# Designing a minibinder for a 4Fe-4S ferredoxin-type protein

The target is a 4Fe-4S ferredoxin-type domain-containing protein from the Terrabacteria group.

Target sequence: MPKRFKVVINQEHCKSCGVCITFCPRQVLGVSEMRNSAGFQPVEAQKPDECTGCTQCAIMCPDACIEVYRVTVTEHPVAAEESVKR

Starting binder: PYEPLFRVDGNHITITIEEEDYEDHYIEMVAMKMGMSDREARRRIRRNRRLRRLFNRIIRLYRRADRNGGRISRRDWMRLRRHPMLFHMELLQ

Computed backbone of the complex, before any changes:
């Protein structure tokens, strides 16, 4: 059963402390080469397919810069075109 | 579509656990991080009083958040993140 997850980082608020990198068991995260407006090199997802959705990076971030999502595949929402019930 | 597992929404954080059993969820994560079976991870936690105390606190926090619709304030979250940090430090020893 394939489970897909996405880690989203608020790079503008990231201060590059590295805690999230240390606590990721799959080494999904790394320091980017870009700099945000405050001069920090924010964290990015470098191996996004390795994420297991454990949320430890988000839990540990002192600036609350990280969100974690489960990605699902959704069929077309036919109900949006039809009347309420069948 | 994206189902949030950890979402920041202004001054609140929303947490969703995929599995109904928060203990099983956290054990799975510990087992993965340590490269061991779920059974062995449970044994380690059961046999170490400090680990068990921290584990129970973590699970209680998840259950409380879930009872509150998954929402906690950022202030309360910053206070709560200390327990997972201590748990992982103790486990790595």
């Amino acid at each position: 059963m394939p489970k897909r997850f996405k880690v989203v980082i608020n790079q503008e608020h990231c201060k590059s402390c590295g805690v999230c990198i240390t606590f990721c068991p799959r080494q999904v995260l790394g320091v980017s080469e870009m700099r945000n407006s405050a001069g920090f090199q924010p964290v990015e997802a470098q191996k996004p397919d390795e994420c297991t959705g454990c949320t430890q990076c988000a839990i540990m971030c002192p600036d609350a810069c990280i969100e974690v999502y489960r990605v699902t595949v959704t069929e077309h929402p036919v109900a949006a075109e039809e009347s309420v019930k069948r | 579509p994206y189902e949030p597992l950890f979402r920041v929404d202004g001054n609140h954080i929303t947490i969703t656990i995929e599995e109904e059993d928060y203990e099983d969820h956290y054990i799975e994560m510990v087992a993965m991080k340590m490269g061991m079976s779920d059974r062995e991870a449970r044994r380690r936690i059961r046999r170490n009083r400090r680990l068990r105390r921290l584990f129970n606190r973590i699970i209680r926090l998840y259950r409380r958040a879930d009872r509150n619709g998954g929402r906690i304030s950022r202030r309360d979250w910053m206070r709560l993140r200390r327990h997972p940090m201590l748990f992982h430090m103790e486990l790595l020893q």

All structures and binding changes here are computed, not measured, and reflect how a structure prediction rates each variant's interface.

## 1. What does V8S/E18R do to the starting binder?

Val8, on the binder's first strand, packs against the target's Ala64 and Glu67 and makes a backbone hydrogen bond to Glu67. The binder's loop residue Glu18 forms a salt bridge with the target's Arg70.

The design is predicted to bind more weakly, so the starting binder remains the parent, the best design so far. No reliable pose emerges. Serine offers less nonpolar surface, and arginine puts a positive charge near Arg70, so either change could be responsible.

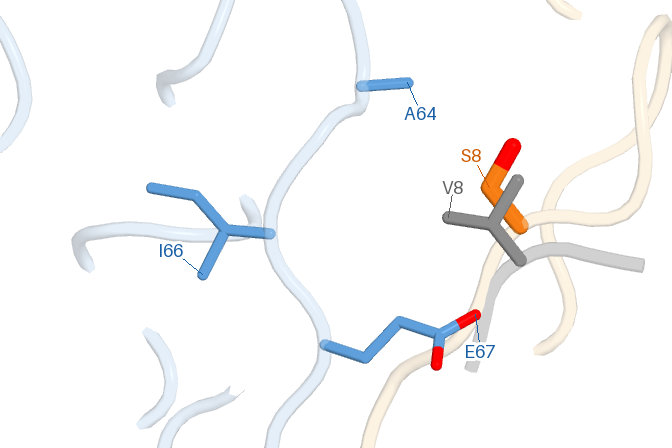
V8S beside the target's Ala64, Ile66 and Glu67, with the old side chain in gray, the new one in orange and target residues in blue. These views use one predicted model apiece and draw its polar contacts as dashes; the text counts only contacts that most of the models share.

## 2. How does Y26W fare on the first helix?

The binder's Tyr26 only grazes the target's Gln56.

With tryptophan there, predicted binding is about the same, and the parent stays. The larger ring does pack against Gln56, as does the binder's His88, but covering this polar side chain apparently adds little.

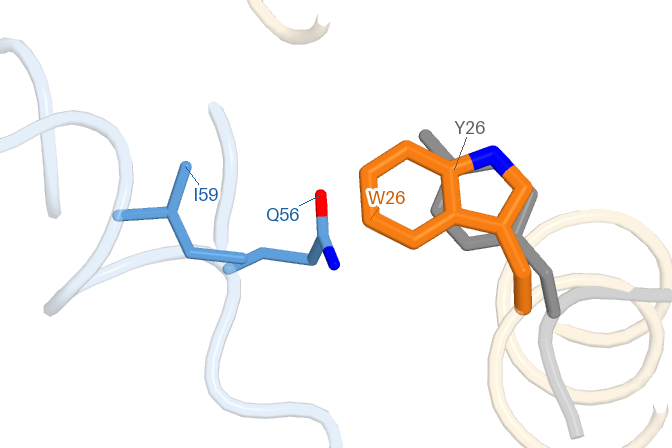
Y26W with the target's Gln56 and Ile59.

## 3. What happens with W77H?

Trp77, on the binder's fourth helix, rests against the target's Ile59 and hydrogen-bonds to its backbone.

The modelled interface improves, and this design becomes the parent. Histidine also has a ring NH to donate, and it keeps both interactions. Farther along the helix, the binder's Met85 now reaches the target's Phe23. The smaller ring may let the helix settle better against the target.

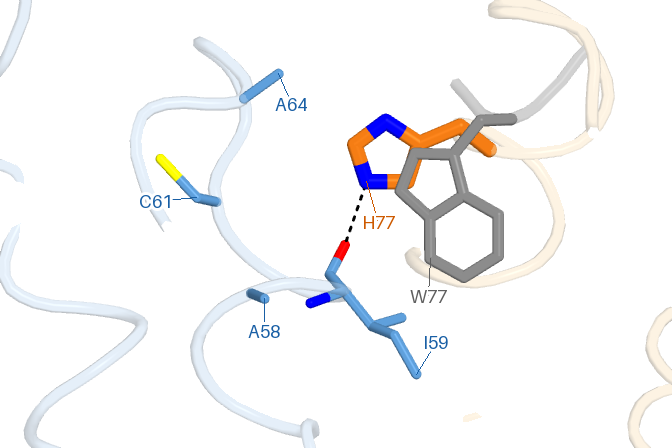
W77H with the target's Ala58, Ile59, Cys61 and Ala64.

## 4. How does the fourth helix respond to P84K?

The binder's Pro84 makes only glancing contact with the target's Phe23 and Met60.

The change is predicted to strengthen binding and joins His77 in the parent. Lys84 hydrogen-bonds to the target's Gln56 and packs on Ile59 and Met60. Nearby binder residues gain target contacts too: Leu80 with Ile59, Met85 with Val19, and His88 with Thr22. Lysine probably suits the site because its carbon chain can cover nonpolar residues while its amine reaches a polar partner. Removing proline may also relax the helix.

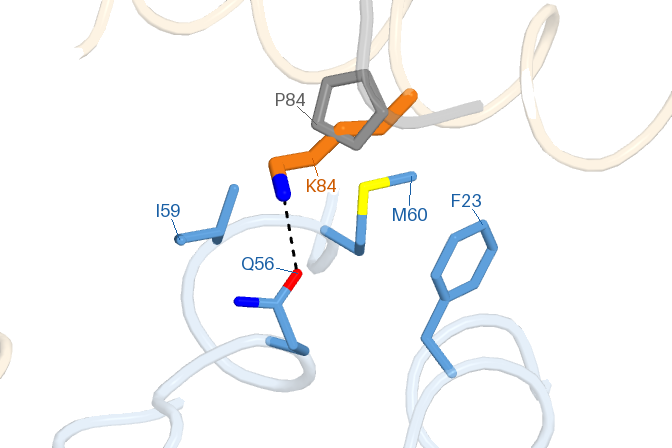
P84K with the target's Phe23, Gln56, Ile59 and Met60.

## 5. What is the effect of R7H/R81E?

Arg7, on the binder's first strand, just brushes the target's Glu67. Arg81, on the fourth helix, lies against the target's Met60 and Pro62 and hydrogen-bonds to the Met60 backbone.

The calculation strongly disfavors the pair, which is dropped. The pose is too uncertain to read contacts from. Glutamate is shorter than arginine and cannot donate a hydrogen bond to a backbone carbonyl, making R81E the likelier cause, though neither change is tested alone.

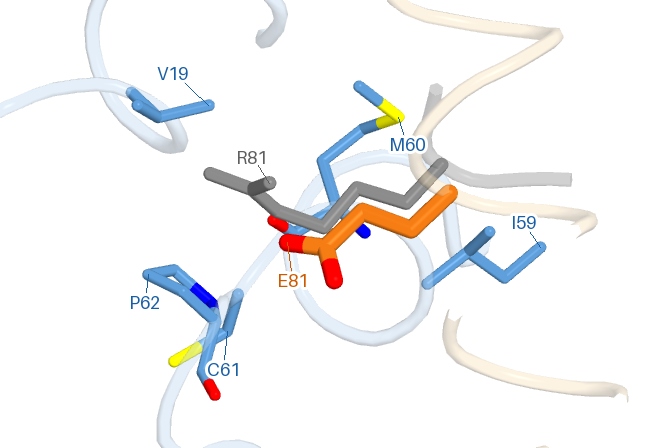
R81E with the target's Val19, Ile59, Met60, Cys61 and Pro62.

## 6. What does E20Y do in a loop?

The binder's Glu20 has no lasting contact with the target.

Predicted binding hardly moves, and the parent is unchanged. Tyr20 finds no steady partner either, so the aromatic ring seems to have nothing to work with here.

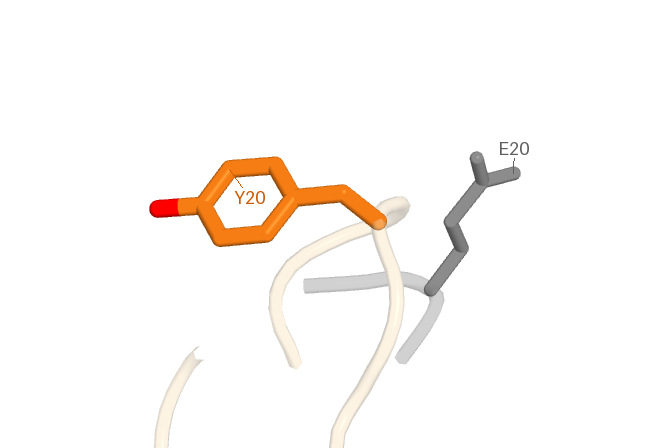
E20Y, with no target residue near enough to draw.

## 7. How does E19R/K33N compare with the parent?

The binder's Glu19 sits in a loop without a consistent target partner. Lys33, on its first helix, packs against the target's Phe23 and Pro25.

This design is predicted to bind more tightly, and both changes are carried forward. Arg19 still makes no stable contact. Asn33 stays on Phe23, leaves Pro25 and hydrogen-bonds to the backbone of the target's Thr22, while the binder's Met29 loses the target's Cys54. A short amide is well suited to bonding with exposed backbone, which may explain the gain, but a contribution from the charge reversal at position 19 cannot be excluded.

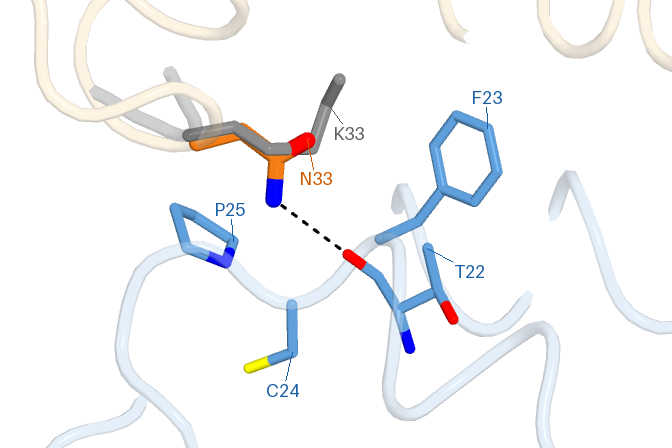
K33N with the target's Thr22, Phe23, Cys24 and Pro25.

## 8. What comes of P1L/K84L?

The binder's Pro1 packs on the target's Thr72 and pairs with it backbone to backbone. Lys84 covers the target's Ile59 and Met60 and hydrogen-bonds to Gln56.

The modelled interface deteriorates sharply, and the parent is retained. Leu1 keeps only the backbone bond, and Leu84 keeps its packing but cannot bond to Gln56. The binder's Asn33 also lets go of Thr22 and Phe23, and Met85 of Val19. New contacts from binder to target (Met29 with Cys54, Met32 with Thr52, Arg81 with the Met60 backbone) do not compensate. Losing the lysine's polar tip is a plausible cause, although P1L may share the blame.

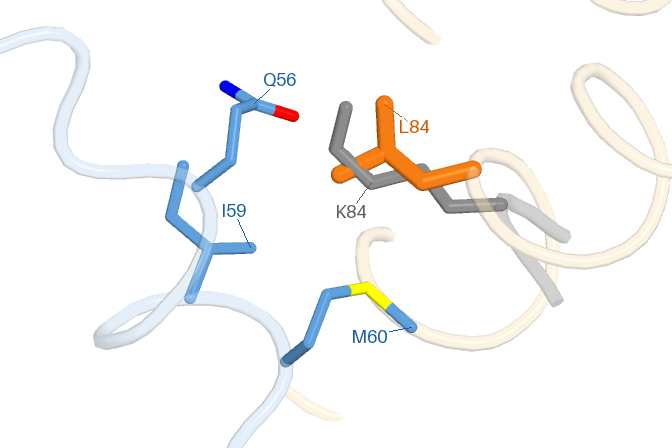
K84L with the target's Gln56, Ile59 and Met60.

## 9. What does F6D mean for the first strand?

The binder's Phe6 lies on a largely nonpolar patch formed by the target's Thr55, Ala58, Ile59 and Val68, and its backbone pairs with Val68.

Aspartate is predicted to weaken binding greatly and is not kept. The model no longer places the binder with confidence. A short, charged side chain would probably leave the patch uncovered and be costly to bury.

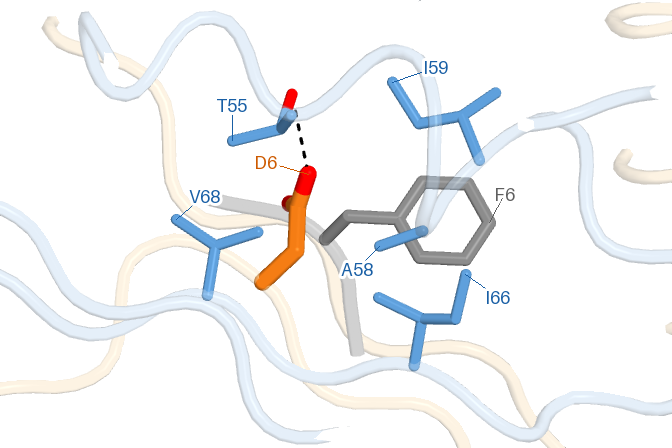
F6D with the target's Thr55, Ala58, Ile59, Ile66 and Val68.

## 10. How does E20Y behave in the current parent?

The binder's Glu20, now next to Arg19, still lacks a steady target contact.

The calculation again shows no real preference, so glutamate stays. Tyr20 does not engage the target. Elsewhere, the binder's Arg81 gains a bond to the target's Met60 backbone and Asn33 slips off Phe23, with no evident net effect.

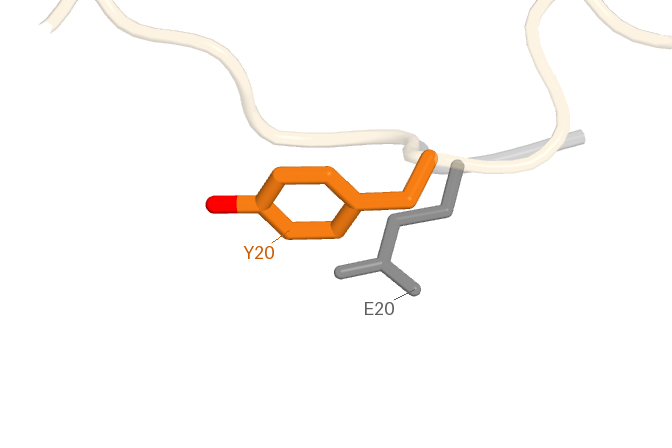
E20Y in the updated parent, with no target residue within drawing range.

## 11. What follows from L5F?

The binder's Leu5 nestles among the target's Phe5, Gly53, Val68, Tyr69 and Arg70, with a backbone hydrogen bond to Val68.

The design is predicted to bind far more weakly and is set aside. The new ring keeps the backbone bond and touches the target's Phe5, Val68 and Arg70, but trades Gly53 and Tyr69 for Thr55. Added packing by the binder's Met29 on Cys54 and His77 on Ile59 does not rescue it. The site appears to select for shape, with branched leucine fitting better than a large, flat ring.

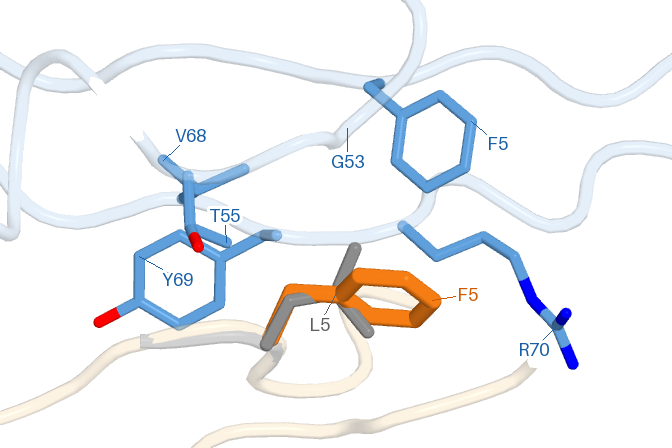
L5F with the target's Phe5, Gly53, Thr55, Val68, Tyr69 and Arg70.

## 12. Where does Y2F/F6N leave the interface?

The binder's Tyr2 packs against the target's Lys6, Tyr69 and Val71. Phe6 covers the patch of Thr55, Ala58, Ile59 and Val68.

The pair is disfavored by the calculation, and the parent stands. Phe2 keeps all of tyrosine's partners. Asn6 leaves the patch, packing on the target's Glu67 and hydrogen-bonding to the backbone of Ile66 and Val68. Together with F6D, this suggests that position 6 needs nonpolar coverage, though Y2F is not tested separately.

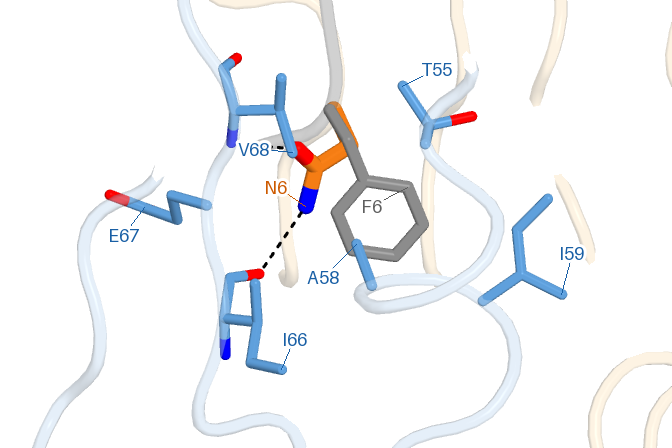
F6N with the target's Thr55, Ala58, Ile59, Ile66, Glu67 and Val68.

## 13. What difference does L5E make?

The binder's Leu5 touches the target's Phe5, Gly53, Val68 and Tyr69, as well as the positively charged Arg70.

Predicted binding weakens, so leucine is kept. Glu5 forms a salt bridge with Arg70 and holds on to Phe5 and Val68, but, like phenylalanine, loses Gly53 and Tyr69. Packing on the target's Thr72 also passes from the binder's Pro1 to Glu3. The salt bridge apparently cannot repay the loss of leucine's close, nonpolar fit.

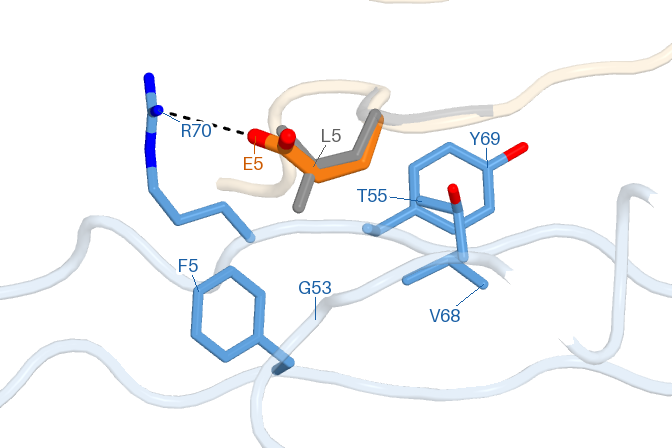
L5E with the target's Phe5, Gly53, Thr55, Val68, Tyr69 and Arg70.

## 14. How does F6M turn out?

The binder's Phe6 again starts out against the target's Thr55, Ala58, Ile59 and Val68.

The modelled interface is about as good as the parent's, and the change is not adopted. Met6 keeps the backbone bond to Val68 and packs on Thr55 and Ala58, though no longer on Ile59 or Val68. Given the aspartate and asparagine designs, a sizable hydrophobic side chain seems to matter more than aromaticity.

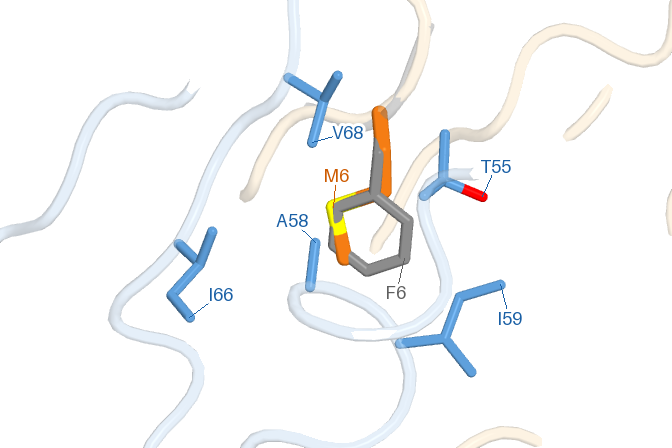
F6M with the target's Thr55, Ala58, Ile59, Ile66 and Val68.

## 15. What does P1A/R7K do along the strand?

The binder's Pro1 meets the target's Thr72 through both packing and a backbone bond, while Arg7 only skims the target's Glu67 and Tyr69.

Binding is predicted to be essentially unchanged, and the parent stays. Ala1 keeps just the backbone bond, and Lys7 is as peripheral as arginine. The binder's His77 gains packing on Ile59, and Arg81 a bond to the Met60 backbone. Proline's packing looks dispensable, which points toward K84L in design 8 without proving it responsible.

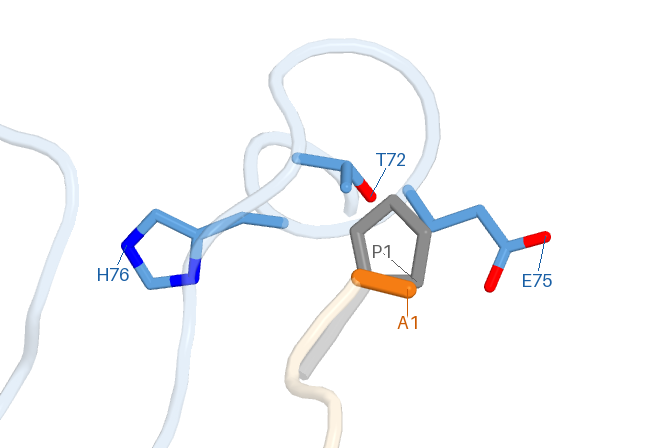
P1A with the target's Thr72, Glu75 and His76.

## 16. How does the interface respond to H88L?

His88, on the binder's fourth helix, rests on the target's Thr22 and Phe23.

The change is predicted to weaken binding substantially and is discarded. Leu88 touches only Phe23, and the binder's Asn33 loses both its Thr22 hydrogen bond and its Phe23 contact, although His77 gains packing on Ile59. Histidine's flat, polar ring may help hold both binder helices against this part of the target.

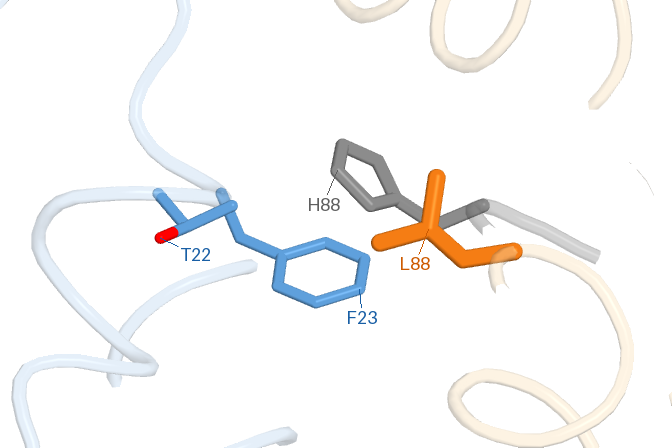
H88L with the target's Thr22 and Phe23.

## 17. What is the result of E3G?

The binder's Glu3 engages the target's Arg70 through a backbone hydrogen bond, packing and a salt bridge.

The modelled interface deteriorates, and the parent is kept. Gly3 retains only the backbone bond. The binder's Pro1 also comes away from the target's Thr72, and Tyr2 from Lys6, despite gains by Met29 on Cys54 and Arg81 on the Met60 backbone. Glycine removes the charge pairing, and its flexibility probably lets the strand's end fray.

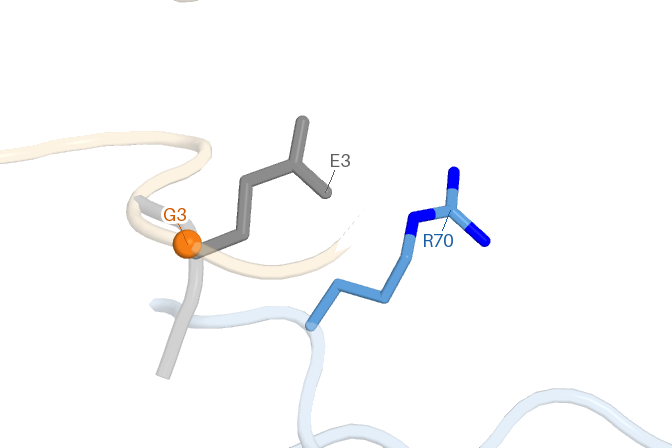
E3G with the target's Arg70.

## What does this target want from a binder?

The best binder is design 7, carrying E19R/K33N/W77H/P84K. It has a confidently modelled interface and is predicted to bind far more tightly than the starting binder.

Final sequence: PYEPLFRVDGNHITITIEREDYEDHYIEMVAMNMGMSDREARRRIRRNRRLRRLFNRIIRLYRRADRNGGRISRRDHMRLRRHKMLFHMELLQ

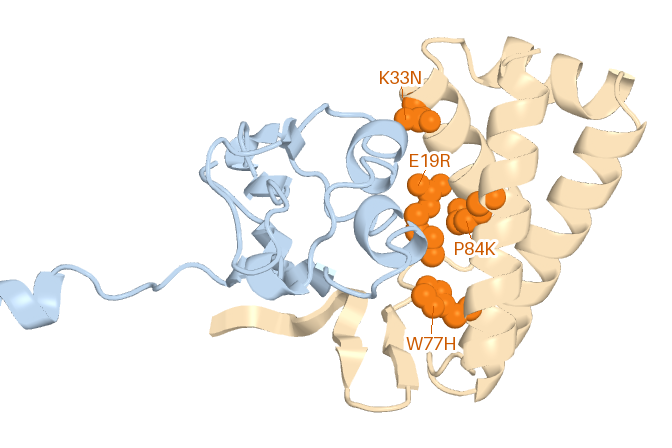
The final complex, with the target in pale blue, the binder in pale orange and side chains that differ from the start as orange spheres.

The predictions favor a binder strand that pairs with the target's Val68, Arg70 and Thr72. On that strand, they favor glutamate at position 3 to meet Arg70, leucine at 5, and a sizable hydrophobic residue, phenylalanine or methionine, at 6 over Thr55 and Ala58.

On the binder's helices, they favor side chains that combine packing with polarity: His77 at the target's Ile59 backbone, Lys84 across Ile59 and Met60 to Gln56, and His88 on Thr22 and Phe23. Asn33 at the Thr22 backbone and Arg81 along Met60 and Pro62 also seem worth keeping, as do Val8 and Glu18, although the evidence for these comes from paired changes.

The calculations disfavor glycine at binder position 3, phenylalanine or glutamate at 5, short polar residues at 6, and leucine at 88 and probably 84. Larger aromatic side chains at 20 and 26 bring no predicted benefit.